Recognizing a loop-rich site on a YceI family protein

A site built mostly from loops presents nonpolar side chains, charged groups and exposed backbone close together. A binder must cover the greasy parts while compensating any polar group that it takes away from water. The target here, a YceI family protein from a Saprospiraceae bacterium, poses this problem to a minibinder of 75 residues. All structures and effects on binding described here come from computation, not experiment.

Target sequence: MRTFTSLLCSVLWLAVSAHGQSVTWQLDTSHVQVEGTSTIHDWTVQVPDVHGTLTMNGDQISNVELTFEVNTMVSGRGATMDDKTKKALKGDTDPQIIFKSTQITSKSSNQLIASGDLTIGGVTHKMDITCQSDGNGHFSAIVPLTFSQFEIEPPSALFGSIVCGEEMTIHLELQFTH

Starting binder: GYISFEELVRETHKKFGGNVTEEELESVMREAMRQNGYKDEVPISDFKFFESLADKIHNNFPDISEKELLSTFTF

Co-folded model of the target and the binder:
Amino acid sequence: MRTFTSLLCSVLWLAVSAHGQSVTWQLDTSHVQVEGTSTIHDWTVQVPDVHGTLTMNGDQISNVELTFEVNTMVSGRGATMDDKTKKALKGDTDPQIIFKSTQITSKSSNQLIASGDLTIGGVTHKMDITCQSDGNGHFSAIVPLTFSQFEIEPPSALFGSIVCGEEMTIHLELQFTH
Amino acid sequence: GYISFEELVRETHKKFGGNVTEEELESVMREAMRQNGYKDEVPISDFKFFESLADKIHNNFPDISEKELLSTFTF
Repeated sequence: MRTFTSLLCSVLWLAVSAHGQSVTWQLDTSHVQVEGTSTIHDWTVQVPDVHGTLTMNGDQISNVELTFEVNTMVSGRGATMDDKTKKALKGDTDPQIIFKSTQITSKSSNQLIASGDLTIGGVTHKMDITCQSDGNGHFSAIVPLTFSQFEIEPPSALFGSIVCGEEMTIHLELQFTH
Repeated sequence: GYISFEELVRETHKKFGGNVTEEELESVMREAMRQNGYKDEVPISDFKFFESLADKIHNNFPDISEKELLSTFTF
């Protein structure tokens, strides 16, 4: 009776100990920009307001959440371009771009794939994002996107004579801390 | 690329015309073309011209927004 009770308590204790310890990391600093093309020039949009969390358990990453504020994006080309950017992204109704991971796959000591759902303008598209990682909460990625993935018509001007290129690239440098 | 004067007038009138006739709008826009050395077409990248055009249209037709004109013409 005493030996059976000791064995049961030991098994329960080992199960609790095997769960590991998860730590939530917060996004500390970011550098995020979007690059694209048009009929008249290439363009760049800075994304200054980014928030995020991830869960770290040993060297395993999970539960990545990122939010990007649409209405603070800046083009460096003045208010007309900034307003067109916000309108194209539906900033009045959908002021946040949201990424939520569904699976994180380690490819090497310094590379992972973040699979997840990216929502822009109320439209969600599944993404597989290849990330570089330093193992210390620094991540970088180059993410190709298209307007059509999110049901966004490429912005245009001059009655269709000027049109944004369908393809874009997001450049991310992210530092998390805990 | 270029936009023809005919297309520029027609499409601008279609979007902004309201109570302004196409002929009235064309007269103002042709003067802007002449003042900038253009006749039948405009380079689509000539931002300075489109700023000038938006200003001239608004000054002659104050109910037409200069900001909306420029936003329509270029980025």

Each candidate is made from the best design so far, called the parent, and compared with it. The first carries Leu8Met in the binder's first helix, where leucine grazes target Leu158 and Phe159. Predicted binding is essentially unchanged, and the parent stays. Methionine brushes only Phe159, so a flexible side chain of similar size seems acceptable at this margin.

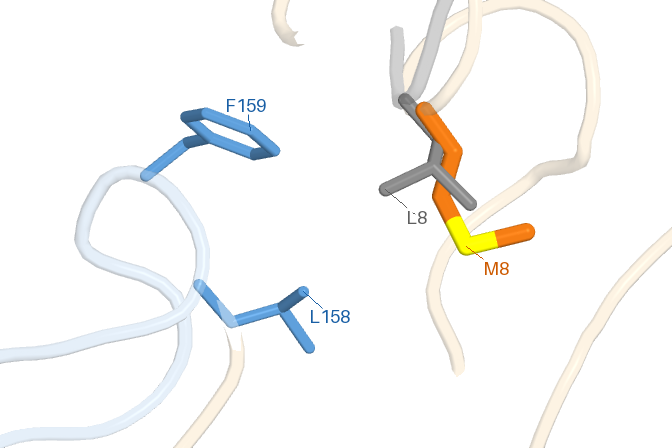
Leu8Met beside target Leu158 and Phe159, with the old side chain gray, the new one orange and target residues blue. In every panel, a dashed line is a polar contact in that particular model; a bond that most other predictions lack is treated as absent in the text.

Phe73Val alters a residue in the binder's fourth helix whose ring rests against the same target pair. Predicted affinity decreases sharply, and the substitution is dropped. The model finds no reliable placement for the binder, perhaps because the short, branched valine cannot cover what the ring does.

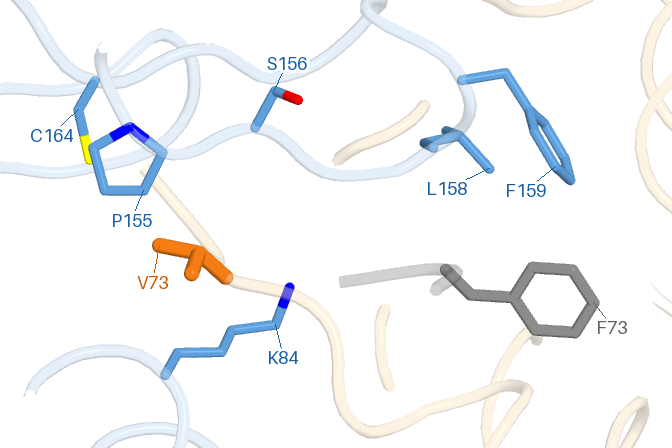
Phe73Val, overlaid on the parent's pose, near target Lys84, Pro155, Leu158 and Phe159.

Phe75Leu changes the binder's C-terminal residue, which touches target Ser38, Met81, Lys84, Pro155, Ser156, Ala157, Ile162 and Cys164. Predicted binding is improved, and this candidate becomes the parent. Leucine keeps only Ser156, Ile162 and Cys164. A smaller aliphatic group may settle more comfortably here, with fit mattering more than reach.

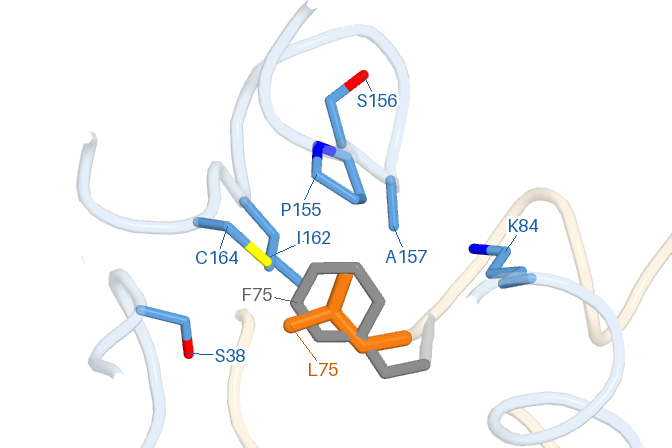
Phe75Leu among target Ser38, Lys84, Pro155, Ser156, Ala157, Ile162 and Cys164.

The next candidate pairs Thr12Trp with Phe73Val. The threonine lightly touches target Phe159, while the phenylalanine lies against both Leu158 and Phe159. The pair comes out far behind in the prediction and is discarded. Again there is no dependable bound structure. Phe73Val has this effect alone, so little can be learned about the tryptophan.

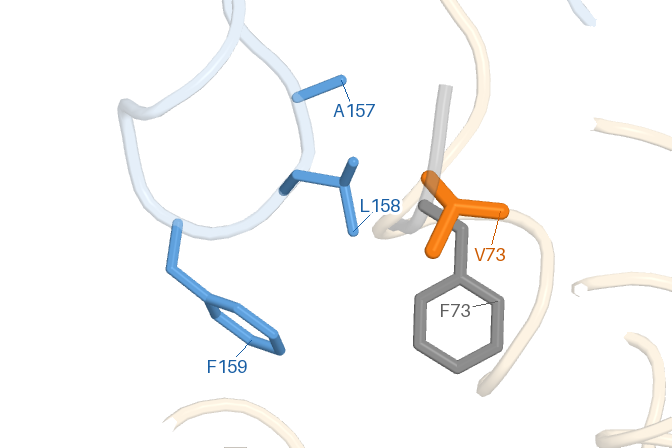
Phe73Val beside target Ala157, Leu158 and Phe159.

Glu66Lys and Thr74Leu come together. Binder Glu66 has no lasting target contact, and Thr74 forms a backbone hydrogen bond to target Lys84. Predicted affinity increases, and both are carried forward. Lys66 likewise finds no steady partner and Leu74 keeps the bond, while binder Leu70 gains contact with target Thr80 and binder Leu75 with target Pro155. The end of the chain may sit differently, but neither substitution can be credited alone.

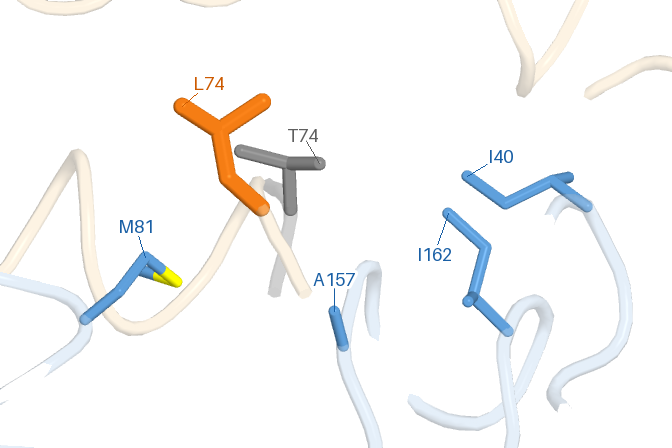
Thr74Leu with target Ile40, Met81, Ala157 and Ile162.

Glu11Gln is then combined with Leu75Phe. In the parent, Glu11 lies against target Phe159. Binder Leu75 touches target Pro155, Ser156, Ile162, Val163 and Cys164, with backbone hydrogen bonds to His41 and Arg77. Predicted binding is reduced, so neither is kept. Gln11 still meets Phe159, joined by binder Lys15. Phe75 contacts a shifted patch that includes target Ser38, His41 and Trp43, and the terminal hydrogen bonds and the Thr80 contact disappear.

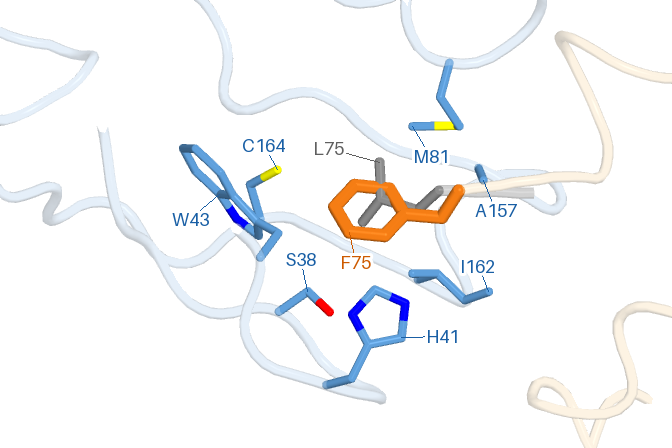
Leu75Phe among target Ser38, His41, Trp43, Ala157, Ile162 and Cys164.

Phe50Asp replaces a ring in the binder's third helix that leans on target Leu158. This candidate is much less likely to bind, by the model, and is set aside. No trustworthy complex emerges. A plausible reason is that aspartate both removes nonpolar surface and brings a strongly hydrated charge up to a leucine.

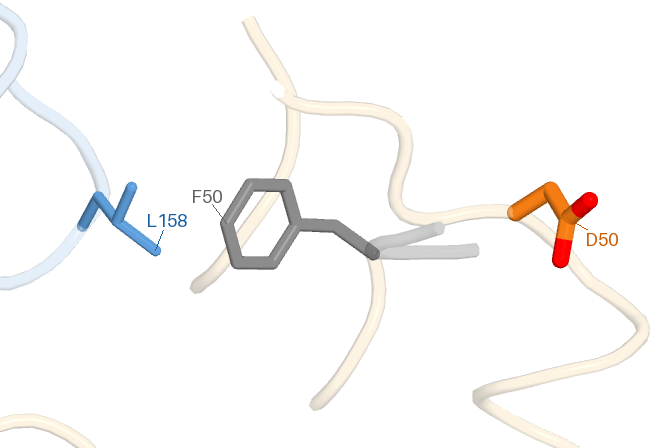
Phe50Asp, overlaid on the parent's pose, beside target Leu158.

Leu75Phe now appears alone, replacing the leucine that lies by target Pro155 and Ile162 and bonds through its backbone to His41 and Arg77. It is predicted to diminish binding, and leucine stays. The ring again reaches target Ser38, His41 and Trp43, and the same hydrogen bonds and Thr80 contact are lost. Its bulk probably displaces the terminus, which could also account for the result with Glu11Gln.

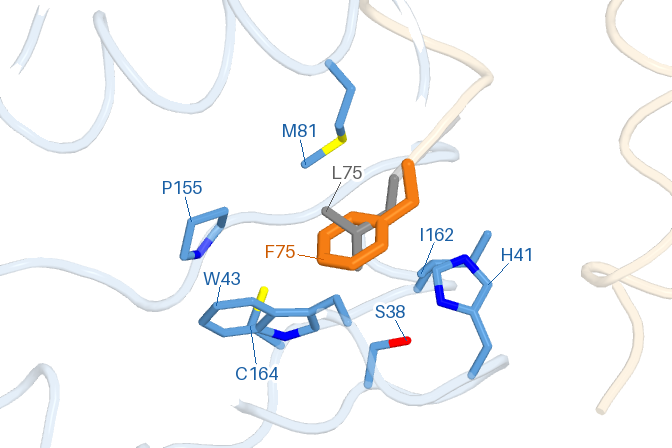
Leu75Phe among target Ser38, His41, Trp43, Pro155, Ile162 and Cys164.

Leu70Asn puts an amide where the binder's fourth helix meets target Thr80. The prediction is about level, and the parent is retained. Asparagine only skims Thr80, which suggests that close packing there contributes little.

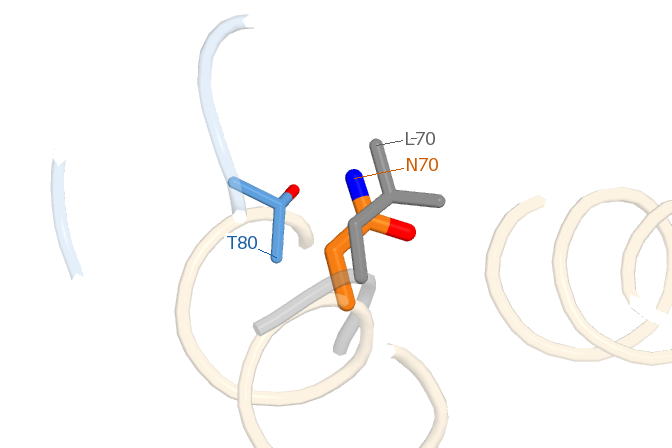
Leu70Asn beside target Thr80.

Leu74Thr and Leu75Phe together restore the binder's original tail. Leu74 has the backbone bond to target Lys84, and Leu75 those to His41 and Arg77 along with its nonpolar contacts. Predicted affinity decreases, and both leucines remain. Thr74 preserves its bond, whereas Phe75 returns to its starting contacts without the terminal bonds, and the Thr80 contact goes. Since Leu75Phe alone also falls behind, the threonine's effect is unresolved.

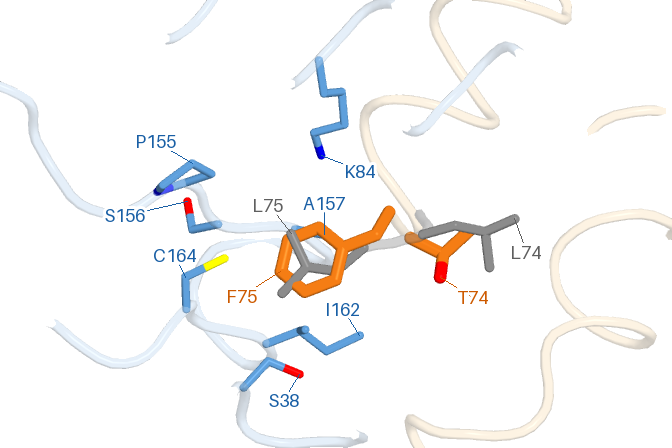
Leu75Phe and Leu74Thr with target Ser38, Lys84, Pro155, Ile162 and Cys164.

Glu11Asp shortens the side chain resting on target Phe159, and the accompanying Glu68Gln neutralizes one with no regular target partner. Predicted binding is effectively unchanged, and neither is adopted. Asp11 still reaches Phe159, as binder Lys15 now does, while the Thr80 contact lapses. Position 11 apparently tolerates a change in length.

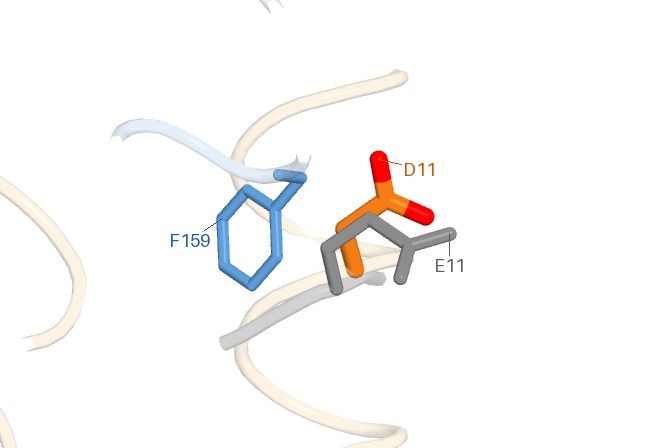
Glu11Asp beside target Phe159.

Leu8Tyr introduces a phenol where leucine just reaches target Leu158 and Phe159. The candidate comes out behind in the prediction and is not kept. Tyrosine makes only glancing contact with Phe159, and binder Leu70 leaves Thr80. These contacts do not explain the result well. Given that methionine is tolerated, the larger, rigid ring may disturb the binder's own packing.

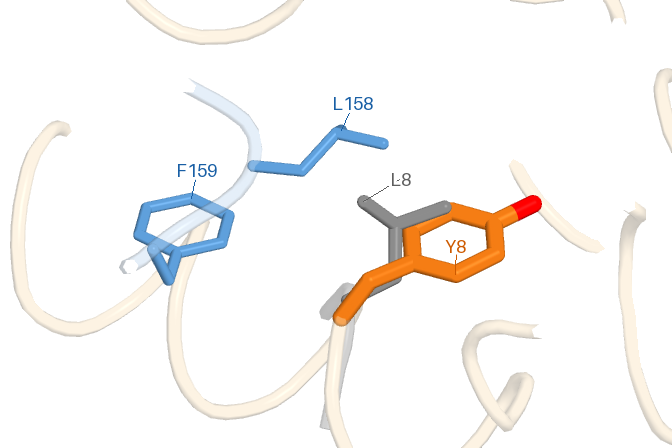
Leu8Tyr beside target Leu158 and Phe159.

Phe47Glu arrives with Thr72Val. Binder Phe47 rests on target Ile40 and His41, while Thr72 touches target Phe159 and shares a backbone-to-backbone hydrogen bond with Leu158. The pair is predicted to boost binding, giving a new parent. Glu47 keeps Ile40 and forms a salt bridge with target Arg77, and Val72 retains both interactions of the threonine. Binder Leu70 loses Thr80, and binder Phe73 loses Leu158. The charge pair may help, as may a methyl in place of a hydroxyl beside Phe159, but their shares cannot be separated.

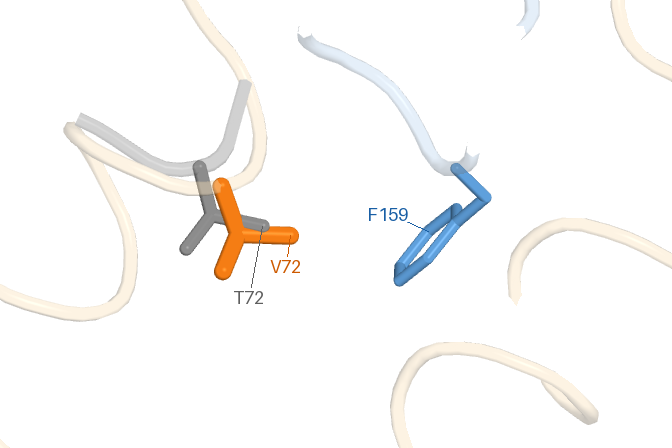
Thr72Val beside target Phe159.

Another candidate joins Glu11Gln to Leu75His. Glu11 contacts target Phe159, and Leu75 in this parent sits against target Pro155, Ser156, Ile162 and Cys164. Predicted binding is greatly reduced, and the parent stands. Gln11 keeps its contact. His75 loses Pro155 and Ser156 but makes backbone hydrogen bonds to target His41 and Arg77, and binder Glu47 also bonds to His41. Because Glu11Gln adds no evident penalty to Leu75Phe, the likelier cause is a polar ring in a largely nonpolar niche, a cost that the added bonds seem unable to repay.

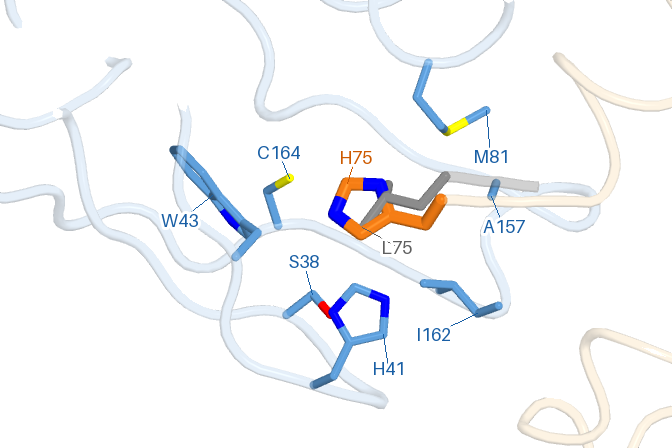
Leu75His among target Ser38, His41, Trp43, Ile162 and Cys164.

Phe73His exchanges the ring lying against target Phe159 for an imidazole. Predicted affinity decreases steeply, and phenylalanine is retained. Histidine touches both Leu158 and Phe159, so lost contact is no explanation. Taken with the valine result, this suggests that the position needs both size and hydrophobicity.

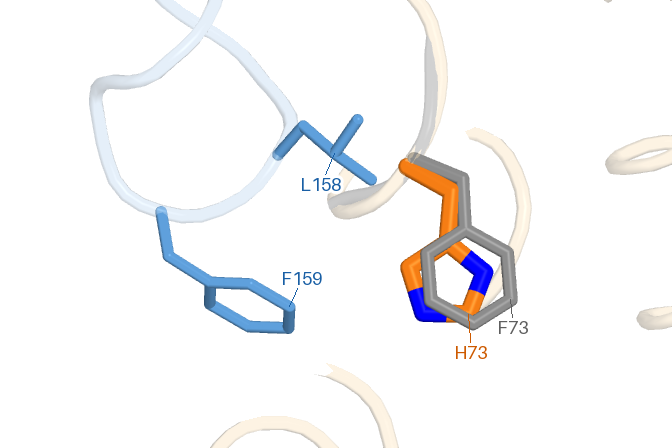
Phe73His beside target Leu158 and Phe159.

The best design overall carries Phe47Glu, Glu66Lys, Thr72Val, Thr74Leu and Phe75Leu. It comes out far ahead of the starting binder in the prediction, and its interface is modelled with confidence.

Final binder: GYISFEELVRETHKKFGGNVTEEELESVMREAMRQNGYKDEVPISDEKFFESLADKIHNNFPDISKKELLSVFLL

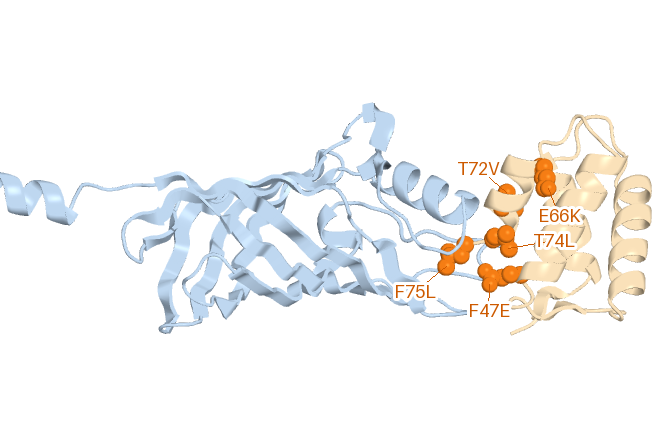
The whole final complex, with the target pale blue, the binder pale orange and side chains that differ from the start as orange spheres.

The predictions favor a binder that surrounds target Leu158 and Phe159 with nonpolar surface, notably large hydrophobic rings at binder positions 50 and 73. Binder Ile3 and Ile44, never varied, also meet Leu158, and Ile44 extends to target Ile40 and Ile162. At binder position 75, leucine is favored against target Pro155, Ile162 and Cys164.

Around this center, the favored design makes backbone hydrogen bonds from position 72 to target Leu158 and from positions 71 and 74 to target Lys84. It also pairs binder Glu47 with target Arg77 and binder Lys67 with target Asp83, although neither salt bridge is tested alone. Binder positions 8, 11 and 70 allow some variation. The choices to avoid, by the model, are aspartate at 50, a small or polar side chain at 73, tyrosine at 8, and phenylalanine or probably histidine at 75.